Nanobody binding to a LamB/YcsF family protein

A tryptophan on a β-strand marks the binding site on this LamB/YcsF family protein from Gammaproteobacteria. The site also takes in a strand with backbone available for pairing and a C-terminal helix bearing hydrophobic and charged side chains. All structures here are computed, and each substitution's effect is inferred from those predictions rather than measured.

Target sequence: MLKGVMRAVLAYDPSLPLMVMATADPGPFRALAAEMGISIWFETFADRAYDAQGHLVSRRLPNAVHHDEATIVAQAVALARGEALTASGGSALKLPCDTICVHGDNPESVAAVRAIREAFDSLVEA

Starting nanobody, numbered sequentially along the chain: QVQLQESGGGLEQAGDSLRLSCAASGLTSSAPRAGWFRQAPGKEREFVAYINTRDGSTYYTNSVKGRFTISRDNAKNTVYLQMNSLKPEDTAVYYCARGPQLIRVGGIYEANYWGQGTQVTVSS

Co-folded model of the target and the binder:
């Protein structure tokens, strides 16, 4: 299945990297991408809750989306630093991260982007 | 103040090579992510190459893989893009970006710091 998606992307537009959702066990994805000669990016989300296995909590469940700015910022900082984030249920979870996604279609997400940038500036300019 | 200084852009013929540089000042080691993006006239800015300057990991958009190489010199706080086998479709303004991590907002890439851009033009 993943090989078929990789072949389709290369045939359609070889300039696109294949974005895949980050997984707690990235080794098999990396090995397959290397075999196929395809660049992959692991994408993560600062504004979504993760379960203990590293999957996004279904939007059908309560609290699948973070609305609290402090929570969104803390998750973004943890992802950027390679530190564990807090999964739903409280356990620690580490994910590979090549980009952090934030939904841009609501006011809370817009405010969160600014707050993430400010937190990142503080890390860099110290 | 954080500043990114780009250099190395210019006019080349197809098949030639060019090396872009992006020197950073005012950054701590907490901004390990660096990348090159490009924007051709009338098109959206697109990802080209990306490096984690802390561990040396690199990533490329597929259309440049095998032709372009991103690299770093941590002593100079500088990131390079070696562009070999240039094609006319590589013509664009090239932007350097730096920060703790890249952020995507609705498909648009954000970084804490961007250079001003340098023009690369490849004639056939």

Initially, binder Leu102 and Arg104 in CDR3 pair their backbones with target Ile100 and Val102. Binder Phe47, Tyr59 and Tyr109 surround the tryptophan, target Trp41, while CDR1 and parts of CDR3 cover the helix around target Phe120 and Val124. Each variant is made from the baseline, the best design so far.

Following Y113R, the target is predicted to be bound better than by the starting design. Binder Tyr113, at the end of CDR3, hydrogen-bonds to target Asp121 and Glu125. Arginine turns both into salt bridges and still rests against target Val124, so its charge probably suits this acidic end of the helix. This variant becomes the baseline.

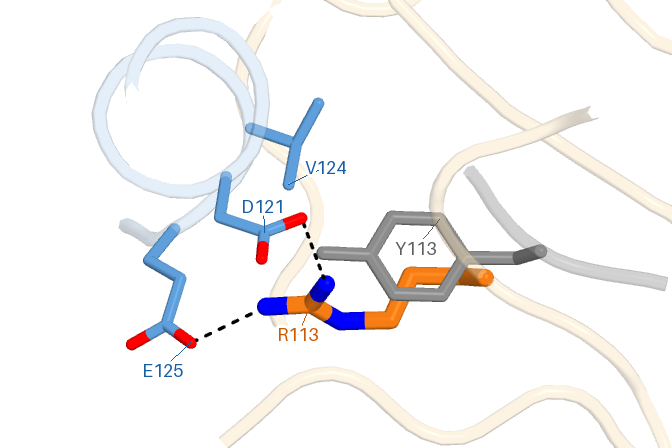
Y113R beside target Asp121, Val124 and Glu125, with the old side chain gray, the new one orange and target residues blue. Each close-up shows one of several predicted models, with close polar atoms joined by dashes; a bond that most other predictions lack is treated as absent in the text.

Basically, Y59I moves predicted binding neither up nor down. In CDR2, the tyrosine lies against target Pro17 and Trp41, whereas isoleucine meets Trp41 and Asp98. Neighboring binder residues gain hydrogen bonds, but binder Arg33 loses its salt bridge to target Asp98. These changes may cancel, and the tyrosine stays.

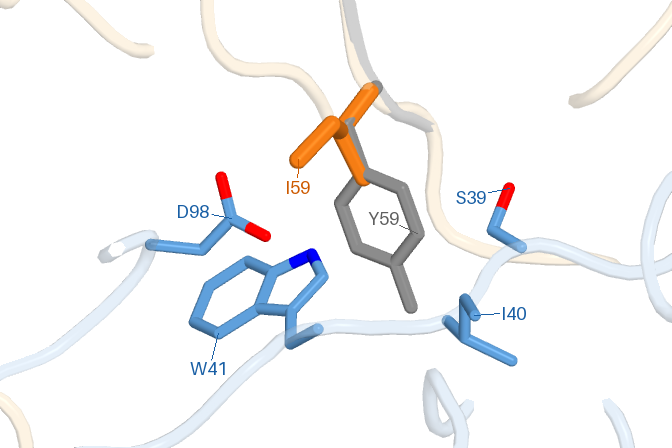
Y59I near target Ser39, Ile40, Trp41 and Asp98, with the old binder laid onto the new pose.

For the S30G variant, computed binding is on par with the baseline. Binder Ser30 in CDR1 leans on target Leu123, which glycine only grazes. The serine side chain seems to contribute little, and the substitution is not adopted here.

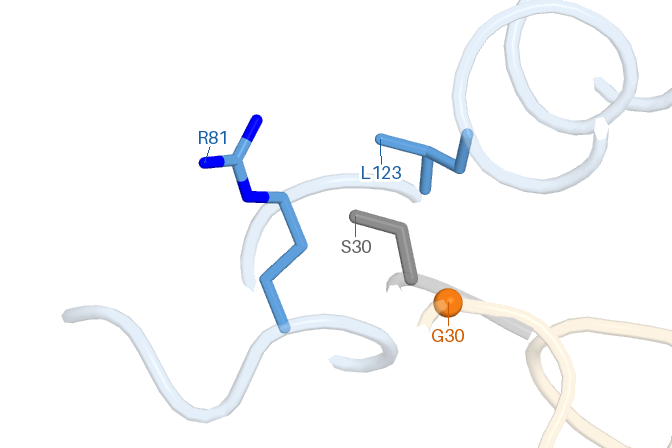
S30G near target Arg81 and Leu123.

The modeled complex suggests that P100L loosens binding relative to the baseline. Binder Pro100 in CDR3 sits against target Phe120, Leu123 and Val124. Leucine keeps these partners and reaches target Ala80, but CDR1 loses contacts with target Leu123. Proline's compact, rigid ring may shape the loop in a way that extra hydrophobic surface cannot replace. Proline is retained.

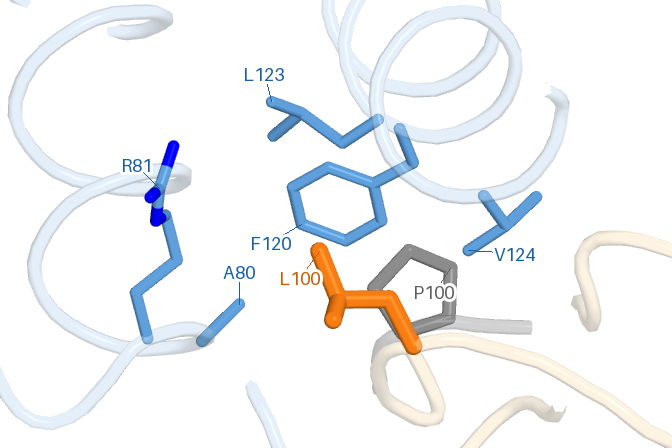
P100L among target Ala80, Phe120, Leu123 and Val124.

According to the structural model, R104Y decreases binding. Tyrosine preserves this CDR3 position's backbone bonds to target Ile100 and Val102 and its contact with target Cys101, but forfeits the salt bridge to target Glu43. The missing charge pair is the likely cause, so the baseline keeps arginine.

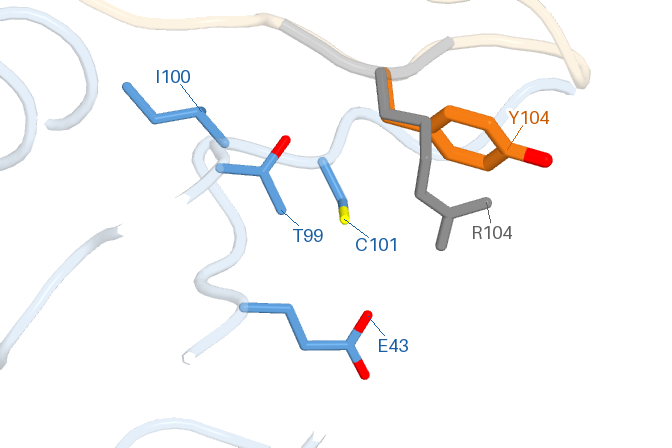
R104Y beside target Glu43, Thr99, Ile100 and Cys101.

Following T28Q/S30H/Y59F/Y109H, the target is expected to be bound far worse than by the baseline. Beforehand, binder Thr28 and Ser30 engage the target's C-terminal stretch from Leu123 onward, binder Tyr59 covers target Pro17 and Trp41, and binder Tyr109 skims target Met19 and Thr99. The variant cannot be placed reliably, so its contacts are unknown and no single substitution can be blamed. It is set aside.

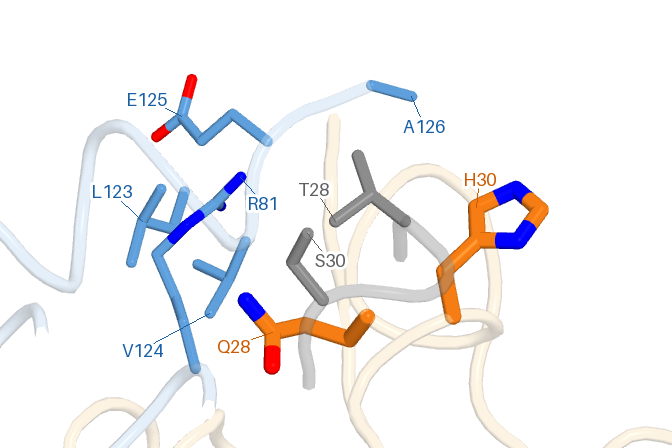
T28Q/S30H near target Leu123, Val124, Glu125 and Ala126, with the variant laid onto the earlier design's pose.

Basically, Q101M pushes predicted binding upward. Binder Gln101 in CDR3 occupies a pocket formed by target Ala80 and Cys97 through Ile100, and hydrogen-bonds to the Cys97 backbone. Methionine gives up that bond, keeps most of the packing and adds target Phe120. A flexible, nonpolar side chain appears to suit this pocket better than an amide. The baseline now carries Q101M/Y113R.

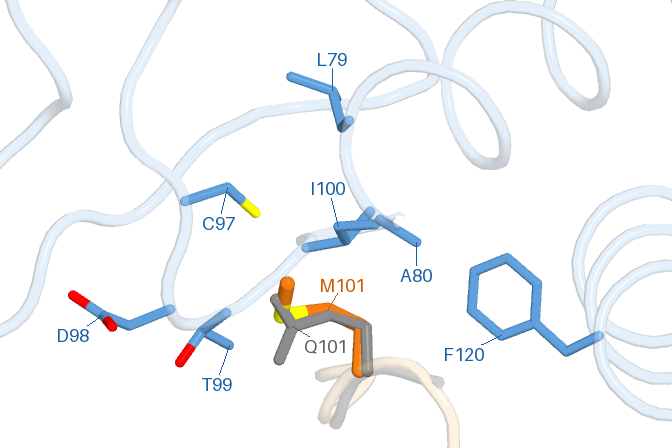
Q101M among target Ala80, Cys97, Asp98, Ile100 and Phe120.

The next variant is S30G/A31G/T58A/R113Y, and its modeled binding is stronger than the baseline's. The CDR1 glycines reduce packing against target Leu123 and Val124 to glancing contact, and position 58 in CDR2 only brushes target Ser39 with either side chain. Restored Tyr113 exchanges the salt bridges for a hydrogen bond to target Asp121 and contact with target Val124. Elsewhere, binder Leu27 meets target Val124, and binder Leu102 regains a backbone hydrogen bond to target Thr99.

Glycine may let CDR1 settle more comfortably, but the credit cannot be assigned. S30G alone was neutral and arginine earlier outperformed tyrosine, so the reversion need not be helpful in itself. The whole set enters the baseline.

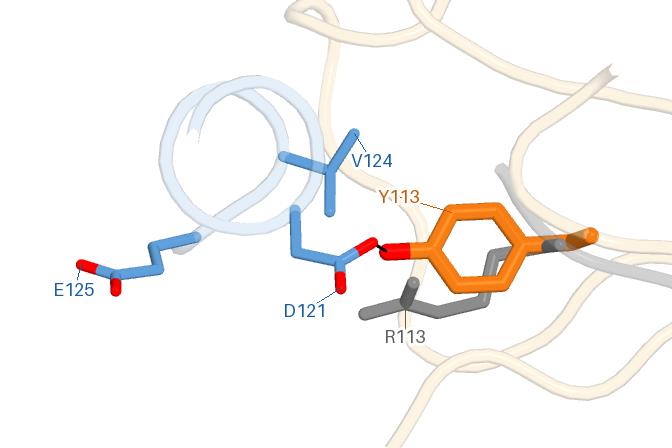
R113Y beside target Asp121, Val124 and Glu125.

The modeled complex suggests that R33V greatly loosens binding. Binder Arg33 in CDR1 donates a hydrogen bond to the backbone of target Cys97 and forms a salt bridge with target Asp98. Valine makes no lasting contact, and binder Tyr59 also loses its bond to Asp98. This target loop seems to need a long, positively charged partner, and arginine stays.

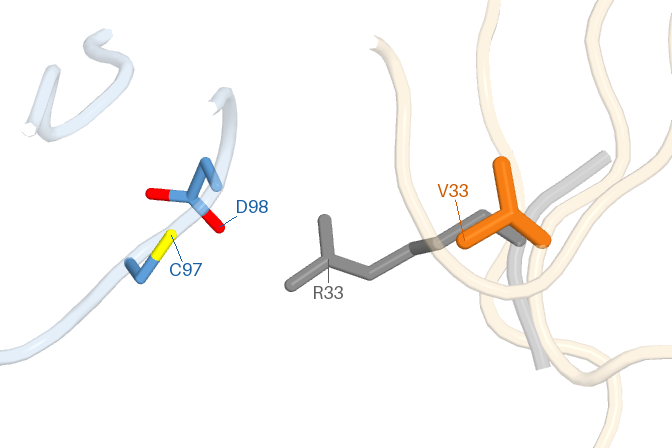
R33V opposite target Cys97 and Asp98.

According to the structural model, Y109V reduces binding. In this baseline, Tyr109 in CDR3 lies against target Trp41, while valine has no consistent partner on the target. It is probably too short to replace the aromatic ring, and is not adopted.

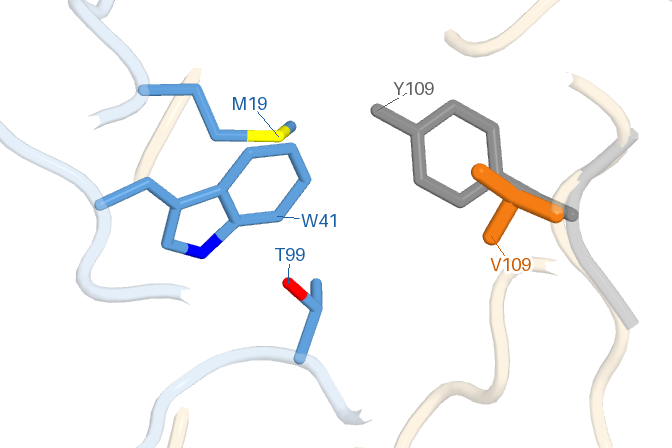
Y109V near target Met19, Trp41 and Thr99.

Following P100V, the target is predicted to be bound worse than by the baseline. Valine touches target Phe120, Leu123 and Val124 just as proline does, so the local contacts do not explain the decline, although binder Tyr59 and Thr61 lose hydrogen bonds farther away. As with leucine, losing proline's backbone constraint is a plausible cause. The baseline is unchanged.

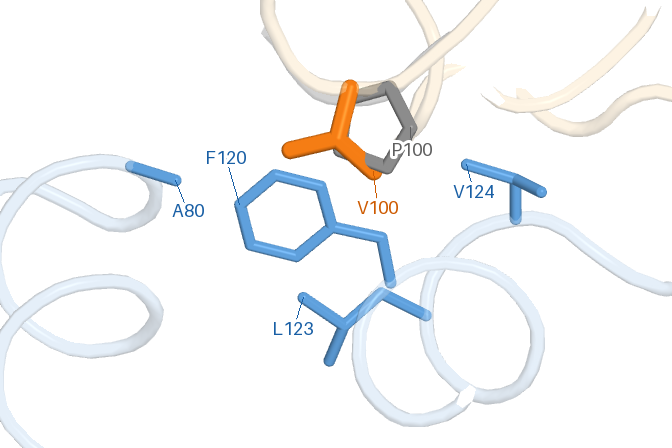
P100V among target Ala80, Phe120, Leu123 and Val124.

Basically, G31A/A58T/M101G/L102F pushes computed binding downward. The reversions at binder positions 31 and 58 affect only marginal contacts. Glycine at 101 nearly vacates the methionine's pocket, just grazing target Ala80 and Phe120. Phenylalanine at 102 keeps the backbone pairing with target Ile100 but loses leucine's contacts with target Trp41 and Thr99. The CDR3 substitutions are the likelier causes, though neither is isolated, and nothing is carried forward.

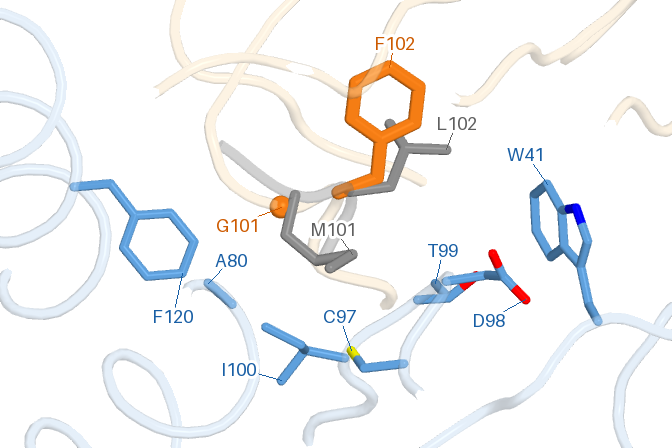
M101G/L102F near target Trp41, Ala80, Thr99, Ile100 and Phe120.

For the L27M variant, expected binding is about level with the baseline. Leucine and methionine both rest on target Val124, suggesting that this CDR1 position accepts either hydrophobic shape. Leucine remains.

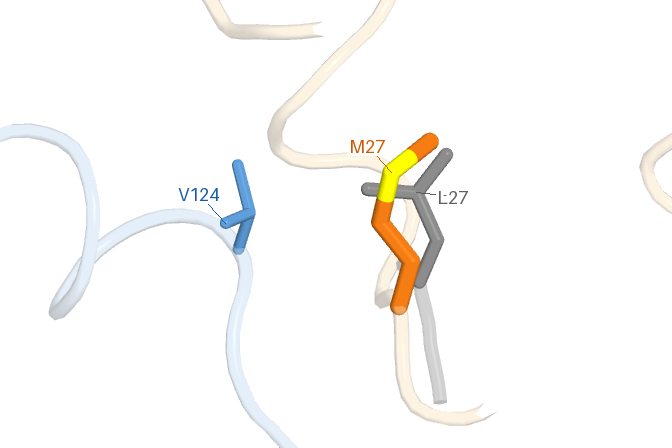
L27M beside target Val124.

The modeling suggests that L102V/I103F/V105T/N112A sharply weakens binding relative to the baseline. All lie in CDR3, where Leu102 contacts target Trp41, Ile103 meets target Ile116 and Phe120, and Val105 touches target Val113. Binder Asn112 hydrogen-bonds to target Asp121 and the Arg117 backbone. No dependable arrangement of the complex emerges, so altered hydrophobic shapes cannot be separated from the removal of asparagine's polar group. The variant is dropped.

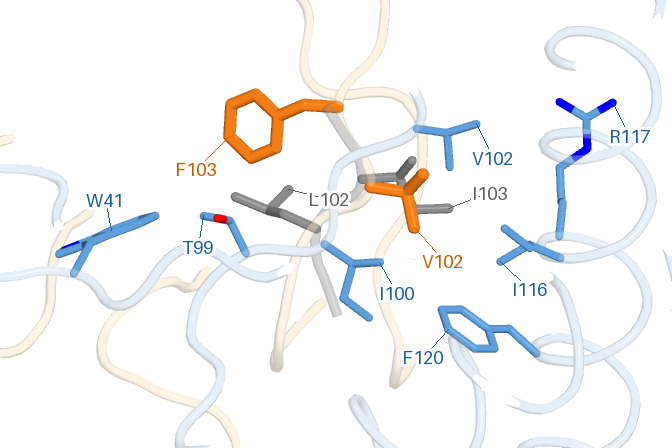
L102V/I103F near target Trp41, Ile100, Ile116 and Phe120.

According to the structural model, L102A greatly decreases binding. Alanine still pairs with the backbone of target Ile100, but loses the packing against target Trp41 and the hydrogen bond to target Thr99. Binder Arg33 and Tyr59 also lose hydrogen bonds to target Cys97 and Asp98, respectively. Since the larger phenylalanine also missed Trp41, leucine's shape may matter as well as its size. It is retained.

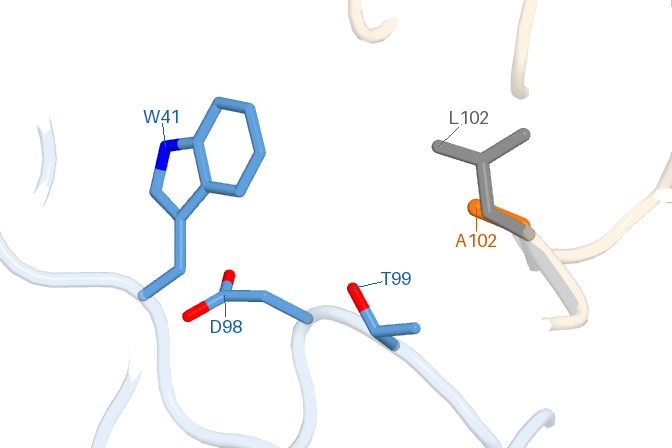
L102A beside target Trp41, Asp98 and Thr99.

Following G31S/A58V/P100H/M101F, the target is expected to be bound far worse than by the baseline. Binder Gly31 and Ala58 are peripheral, whereas Pro100 and Met101 both lie against target Phe120. Adjacent aromatic rings may crowd that region, and other proline replacements also fared poorly. With no trustworthy placement of the variant, this remains conjecture, and the baseline stands.

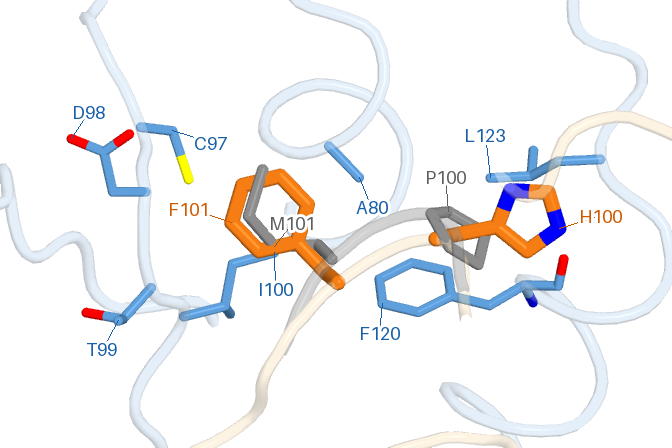
P100H/M101F near target Ala80, Cys97, Ile100, Phe120 and Leu123.

The best design overall carries S30G/A31G/T58A/Q101M, with position 113 back at its original tyrosine. It is predicted to bind far better than the starting nanobody, and its interface is modeled with confidence.

Final sequence: QVQLQESGGGLEQAGDSLRLSCAASGLTSGGPRAGWFRQAPGKEREFVAYINTRDGSAYYTNSVKGRFTISRDNAKNTVYLQMNSLKPEDTAVYYCARGPMLIRVGGIYEANYWGQGTQVTVSS

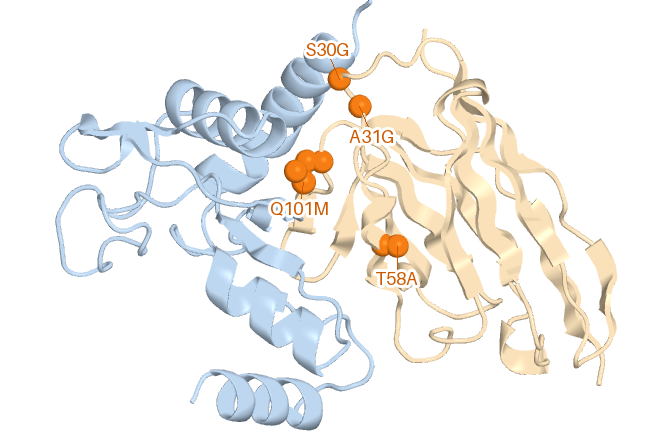
The final complex, with the target pale blue, the binder pale orange and side chains that differ from the start as orange spheres.

The predictions favor a binder whose CDR3 pairs its backbone with target Ile100 and Val102 and supplies closely fitting side chains. That means proline at binder position 100 against the helix, methionine at 101 between target Ala80 and Phe120, and leucine at 102 against target Trp41, which binder Tyr109 also covers. They also favor arginines at binder positions 33 and 104, facing target Asp98 and Glu43. Binder Ile103, Val105 and Asn112 line the helix and are prudent to keep, although their individual contributions are untested.

There is more predicted freedom at binder positions 27, 30 and 59, and both tyrosine and arginine at 113 appear in improved designs. The changes to avoid are shortening binder Leu102 or Tyr109, removing the charge at 33 or 104, replacing Pro100, and altering several central CDR3 residues at once.